The starting design was a 124-residue nanobody directed at a DUF1858 domain-containing protein from Clostridia. All structures and binding effects described here were computed, not measured in a laboratory.

Target sequence: MLIQSNMTLLSIVGEYPQTESVFREYDDVVGDCLLCKNLFDTVEFVSKEYPIDEEDLLCKLNEAVEKDVPQDF

Starting nanobody, numbered sequentially rather than by an antibody scheme: QVQLQESGGGLVQAGGSLKLSCTASGLDSEVYAAGWFRQIARKKREFVASIRGDDGKTNYLDSVKGRFIISRDDAKNTLYLQMNSLKPEDTAVYYCAAAQMDPSGGKDSFTFYWGQGTQVTVSS

Predicted structure:
């Protein structure tokens, strides 16, 4: 996996801008802007701080990185 | 419209130093975080260094720790990257980036900006 739990949200969004939309999916769960408040925090940290499943978040982030890969119907 | 402009790139011998600058214009809100990324030819863009706006905390790519120093001059809206002990593998286009948050908050108040890039070439 390209995206790991010890990476900061800044590093992830900075390297893979397409991941911004993934983080915004969690804004409702957080009740605020996740990226705005936790940019220098790791995926691991935010998964402990908020009701966010770490494995589910990592899965979605890595899938977003792979969106440029062609898929069959 | 926020614009970031890098300068200070060029050709340097291995072991040499360069200092990159990034000047921001058009910022209406507090810059929350700023950083440097680089793209080696035909490879993905990679994180190099960042500095947080609220407390000045820095973070570095492991391979540049101790050689690169990120700093900021808020009075000039300028971000710097001092690059020392340069190696040929540091050859890349270096990009300035900034994260901006409207102080009023909200979901759409966060924006991430990129500069145009400046070439750094380190010859052996």
């Amino acid at each position: 996996m390209l995206i790991q739990s010890n990476m900061t949200l800044l590093s992830i969004v900075g390297e893979y801008p397409q991941t911004e939309s993934v983080f915004r999916e969690y804004d409702d769960v957080v009740g605020d802007c996740l990226l705005c408040k936790n940019l220098f925090d790791t995926v691991e940290f935010v998964s402990k701080e908020y009701p966010i499943d770490e494995e589910d978040l990592l899965c979605k982030l890595n899938e977003a990185v792979e969106k440029d890969v062609p898929q069959d119907f | 419209q926020v614009q970031l402009q890098e300068s200070g790139g060029g050709l340097v011998q291995a072991g040499g130093s360069l200092k990159l600058s990034c000047t921001a214009s058009g910022l209406d809100s507090e810059v929350y975080a700023a950083g440097w990324f680089r793209q080696i030819a035909r490879k993905k863009r990679e994180f190099v260094a960042s500095i947080r706006g609220d407390d000045g905390k820095t973070n570095y790519l492991d391979s540049v720790k101790g050689r690169f120093i990120i700093s900021r001059d808020d009075a000039k809206n300028t971000l710097y990257l001092q690059m020392n002990s340069l190696k040929p593998e540091d050859t890349a286009v270096y990009y300035c980036a900034a994260a901006q948050m409207d102080p009023s908050g909200g979901k759409d108040s966060f924006t991430f900006y990129w500069g145009q890039g400046t070439q750094v070439t380190v010859s052996s």

The nanobody sat on a site of helices and loops. Its CDR1 Tyr32 met the target's Cys36 and Leu39, while its Ala33 and CDR2 Ser50 and Arg52 gathered around target Phe40. From CDR3, Phe110 lay against target Leu35, Cys36 and Leu39, and Phe112 against Leu10 and Gly14. The binder's framework also touched target Gly14 and Tyr16.

## Mutant 1: F110A

The model suggested that F110A left affinity lower than before. The binder's Phe110 had covered target Leu35, Cys36 and Leu39 and hydrogen-bonded through its backbone to Arg24. The alanine mutant could not be placed reliably, perhaps because a methyl group left that hydrophobic patch uncovered.

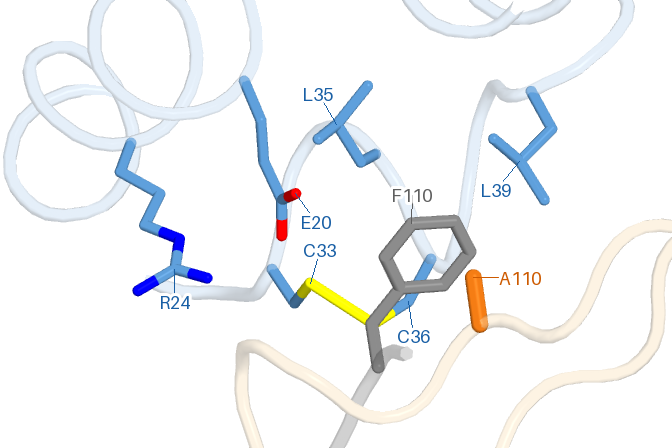
F110A near target Arg24, Leu35, Cys36 and Leu39, with the old side chain gray, the new one orange and target residues blue. Throughout, dashed lines are the polar contacts of just the one model drawn; the text counts only contacts that most of the models share.

## Mutant 2: K107N and F112M

With K107N and F112M in CDR3, predicted binding improved, and this became the working design. Lys107 had formed a salt bridge with target Asp28, whereas Asn107 only grazed Asp32 and Cys33. Met112 kept the contact with target Leu10 and exchanged Gly14 for Val13. Flexible methionine may have fitted that nonpolar surface better, but neither change was tested alone.

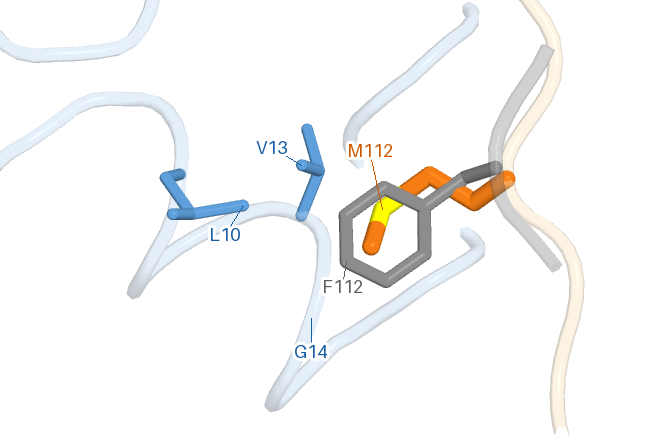
F112M beside target Leu10, Val13 and Gly14.

## Mutant 3: S50T and F110M

Under S50T and F110M, computed affinity fell sharply. The binder's Ser50 had rested on target Phe40, and its Phe110 on Glu20, Leu35, Cys36 and Leu39. No dependable pose emerged. Losing the flat ring was a plausible cause, though threonine's extra methyl could also have contributed.

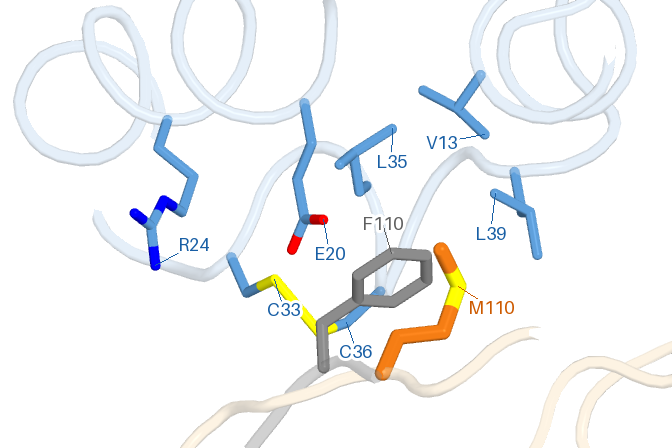
F110M near target Glu20, Leu35, Cys36 and Leu39.

## Mutant 4: N107K and M112N

The model put affinity far lower after N107K and M112N, and left the binder's position uncertain. Lys107 had been compatible with the starting pose, so suspicion fell more on Asn112, a polar amide replacing the methionine that had covered target Leu10 and Val13.

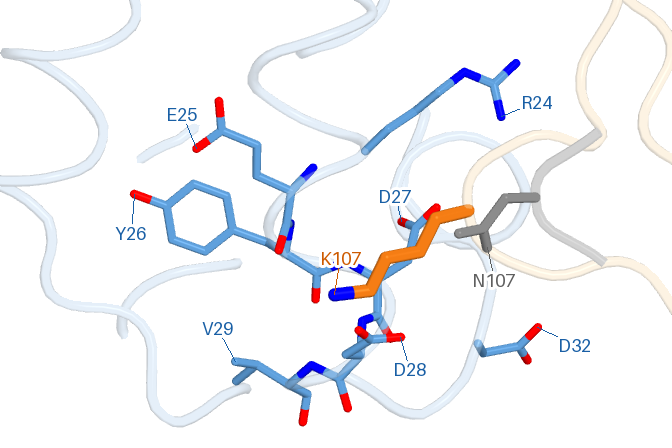
N107K laid onto the earlier design's pose, near target Arg24, Asp27 and Asp28.

## Mutant 5: P103Q and N107Q

Predicted binding held about steady with P103Q and N107Q, and the working design stayed. In CDR3, Gln103 brushed target Asp32 where proline had made no lasting contact, while Gln107 lost asparagine's faint contacts. Elsewhere, the binder's Tyr32 gained a hydrogen bond to the target's Cys36 backbone, and Met112 left Val13. Both changed side chains seemed peripheral.

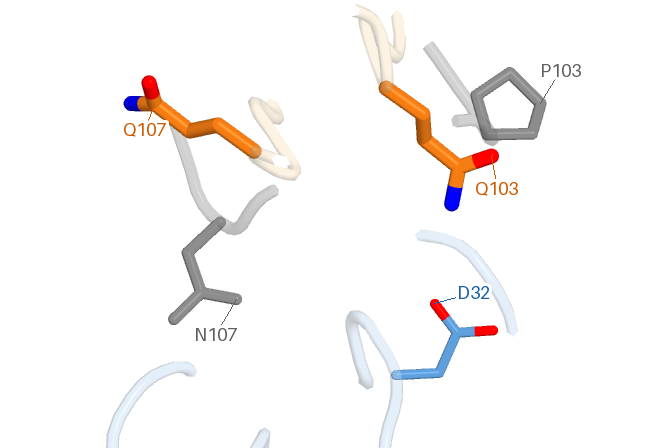
N107Q and P103Q near target Asp32, with the old binder laid onto the new pose.

## Mutant 6: N59Q

Under N59Q, predicted affinity rose greatly, and the change was carried forward. In CDR2, Asn59 had only skimmed target Thr8. Gln59 lay against target Phe40 and hydrogen-bonded to its backbone. One extra methylene apparently gave the same amide group the reach it needed.

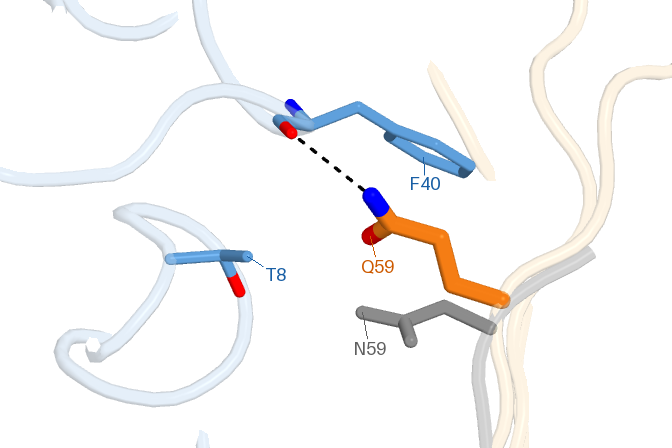
N59Q beside target Thr8 and Phe40.

## Mutant 7: Y32W and D108Y

The model suggested that Y32W and D108Y left affinity much lower. The binder's Trp32 hydrogen-bonded to the backbone of target Cys36, a residue the tyrosine had leaned on. In CDR3, Tyr108 removed a like-charge approach to target Asp27 and met Asp32 and Cys33. These looked like gains, but binder Lys57 lost Phe40 and Met112 lost Val13, so the added bulk may have disturbed the wider fit.

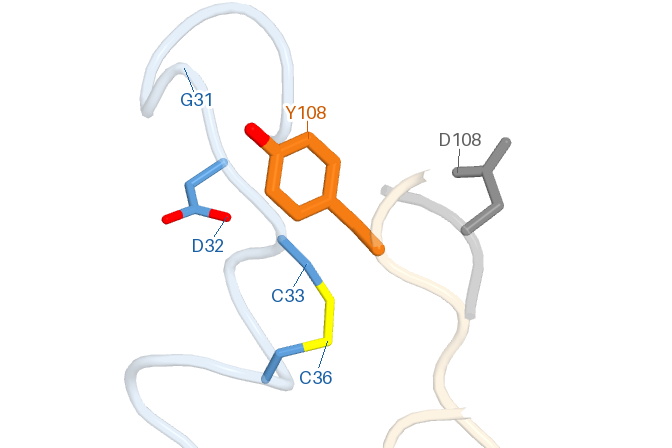
D108Y near target Asp32, Cys33 and Cys36, with the old binder laid onto the new pose.

## Mutant 8: Y32S and Q59N

Predicted binding deteriorated with Y32S and Q59N. The binder's small Ser32 gave up tyrosine's contact with target Cys36 and scarcely reached Leu39. Asn59 still touched target Phe40 but lacked the backbone hydrogen bond. This agreed with the earlier preference for glutamine, although the serine's share remained unknown.

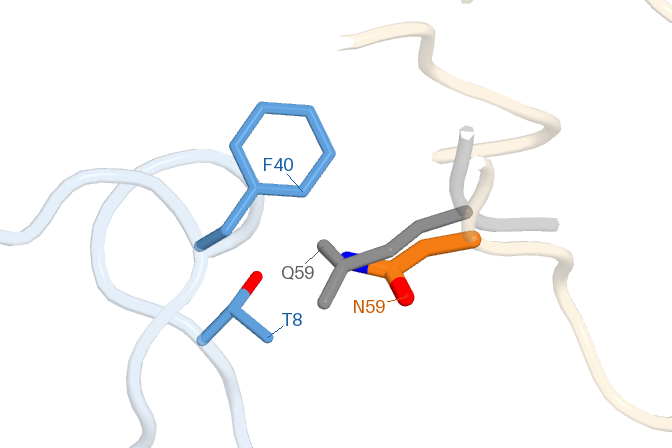
Q59N beside target Thr8 and Phe40.

## Mutant 9: A33I and A34V

Under A33I and A34V in CDR1, computed affinity moved upward, giving a new working design. Ile33 lost alanine's light contacts, but Val34 reached target Leu10 and Phe40, where Ala34 had made no stable contact. Binder Phe37 gained target Ser11, Arg45 bonded to the Gly14 backbone, and Met101 met Cys36. Meanwhile, binder Tyr32 and Lys57 lost contacts, and Gln59 lost its hydrogen bond. Valine's hydrophobic fit was an attractive explanation, but the changes were never separated.

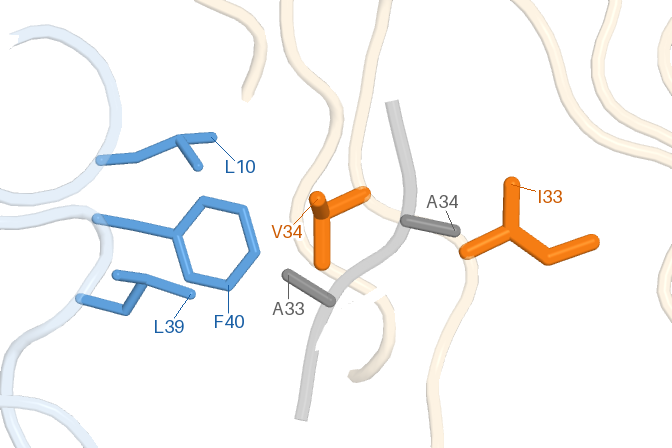
A34V and A33I near target Leu10, Leu39 and Phe40.

## Mutant 10: N107G and F110L

Modelled affinity ended far lower with N107G and F110L, and the pose shifted. Both original binder residues had made backbone hydrogen bonds to target Arg24, and both bonds disappeared. Leu110 kept only target Val13, losing Glu20, Leu35 and Leu39, while Gly107 grazed Glu20. A smaller anchor and a more flexible backbone may each have loosened CDR3.

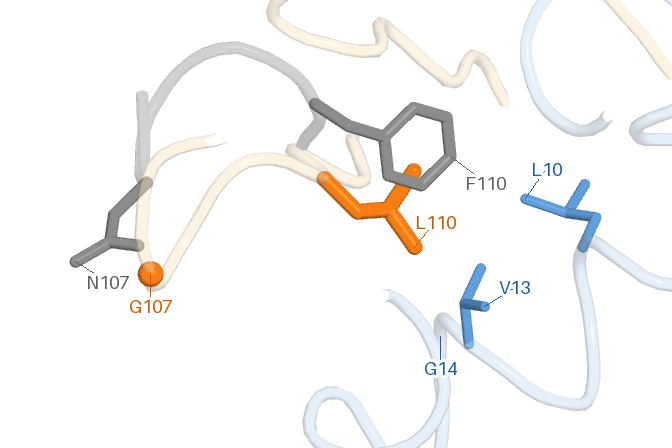
F110L and N107G near target Leu10, Val13 and Gly14, with the old binder laid onto the new pose.

## Mutant 11: V34F and S50D

Predicted binding deteriorated severely with V34F and S50D. The binder's Phe34 added target Leu39 to valine's contacts, and Asp50 added Leu10 while keeping Phe40. However, binder Phe37, Asn107 and Ser109 all lost contacts. The ring may have crowded the interface, and a carboxylate against nonpolar residues would be costly to strip of water.

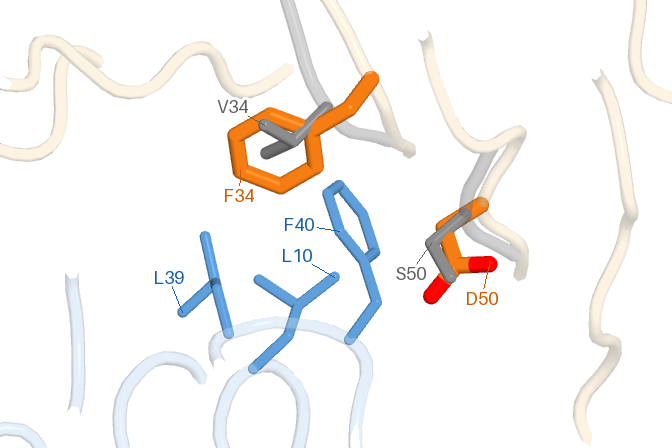
V34F and S50D beside target Leu10, Leu39 and Phe40.

## Mutant 12: G106S

Under G106S, predicted affinity hardly moved, and the change was not kept. In CDR3, Gly106 had just brushed target Arg24, and serine found no lasting partner. Binder Ser109 lost target Cys33, apparently at little cost.

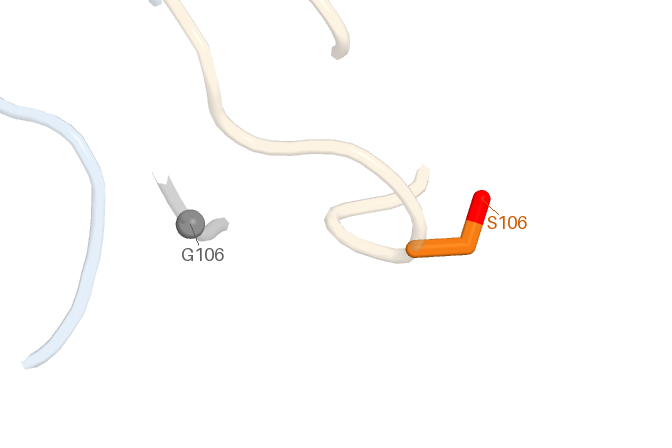
G106S with the old binder laid onto the new pose and no target residue close enough to draw.

## Mutant 13: F110L

The model suggested that F110L alone left affinity far lower, with no trustworthy pose. Losing the binder's Phe110 was therefore damaging even with Asn107 intact. Leucine is hydrophobic too, but its branched chain probably could not span target Val13, Leu35 and Leu39 as the ring had.

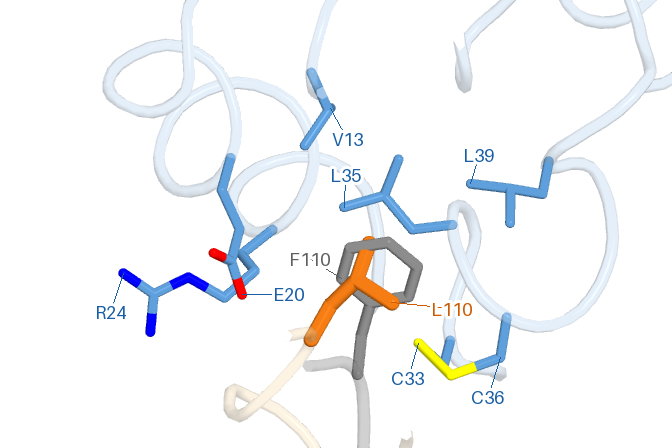
F110L near target Val13, Glu20, Leu35 and Leu39.

## Mutant 14: D102E and F110Y

With D102E and F110Y, predicted binding weakened. The binder's Glu102, like aspartate, only skimmed target Cys36. Tyr110 kept target Glu20, Leu35 and Leu39 but lost Val13 and the backbone bond to Arg24, which binder Asp108 now made. The ring seemed to preserve much of the fit and the hydroxyl to disturb it, though Glu102 could not be excluded.

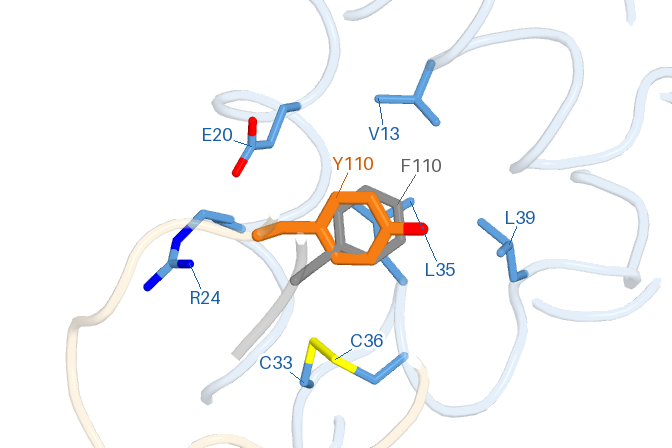
F110Y near target Val13, Arg24, Leu35 and Leu39.

## Mutant 15: M112S

Under M112S, computed affinity dropped steeply. The binder's Met112 had lain against target Leu10, whereas serine made no stable contact. Together with the asparagine mutant, this suggested that the position needed a sizeable nonpolar side chain.

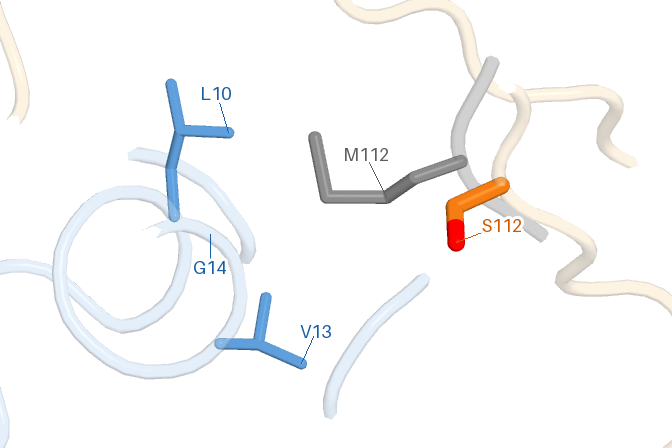
M112S near target Leu10, Val13 and Gly14.

## Mutant 16: S50G and A99L

The model put affinity much lower after S50G and A99L. The binder's Gly50 retained little of serine's contact with target Phe40, while Leu99 in CDR3 pressed on Leu39, which alanine had only grazed. Binder Phe47 gained target Leu10, but Val34, Phe37 and Arg45 lost contacts along that helix. Removing one side chain and enlarging another may have unsettled the fit.

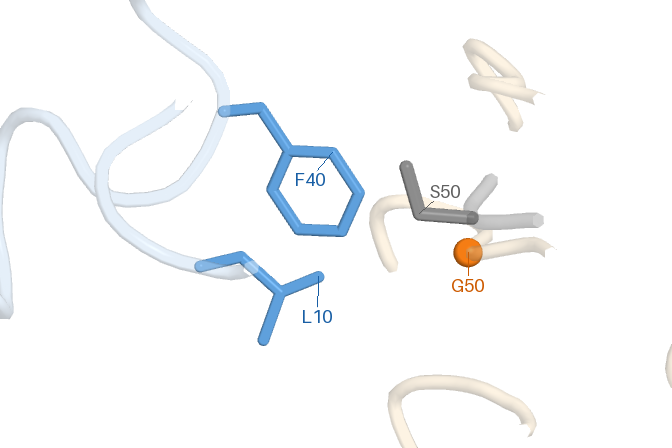
S50G near target Leu10 and Phe40.

## What the target wants

The best design was mutant 9, which carried A33I, A34V, N59Q, K107N and F112M and was predicted to bind far better than the start.

Final sequence: QVQLQESGGGLVQAGGSLKLSCTASGLDSEVYIVGWFRQIARKKREFVASIRGDDGKTQYLDSVKGRFIISRDDAKNTLYLQMNSLKPEDTAVYYCAAAQMDPSGGNDSFTMYWGQGTQVTVSS

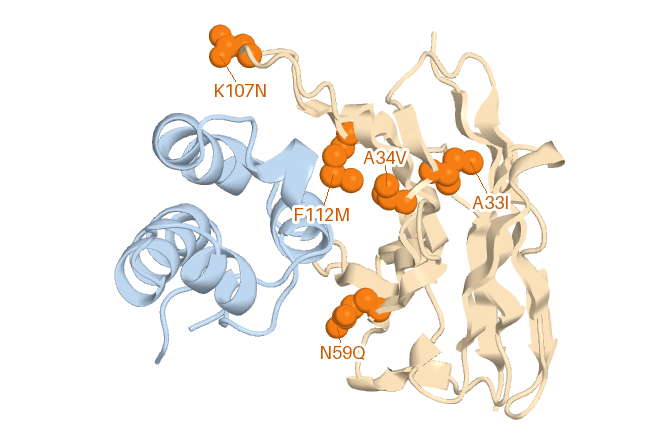
The final complex, with the target pale blue, the binder pale orange and side chains that differ from the start as orange spheres.

The predictions favored close coverage of the target's hydrophobic surface. The clearest anchor was the binder's Phe110, spanning target Val13, Glu20, Leu35 and Leu39, with its backbone and that of Asn107 bonded to Arg24. Every mutant replacing it fared worse. Binder position 112 favored a substantial nonpolar side chain, such as methionine, against target Leu10.

Around target Phe40, the favored arrangement used the binder's compact Val34 and small, neutral Ser50, alongside Arg52. Glutamine was preferred to asparagine at binder position 59, although it finally rested on target Thr8. Framework residues Phe37, Lys44, Arg45, Phe47 and Trp114 completed the interface along the target from Leu10 to Tyr16.

The predictions argued against replacing the ring at binder position 110 or putting short polar residues at 112. Less certainly, since those changes came in pairs, they discouraged altering Ser50 or adding large side chains at 32, 34, 99 and 108, where new local contacts came with losses elsewhere.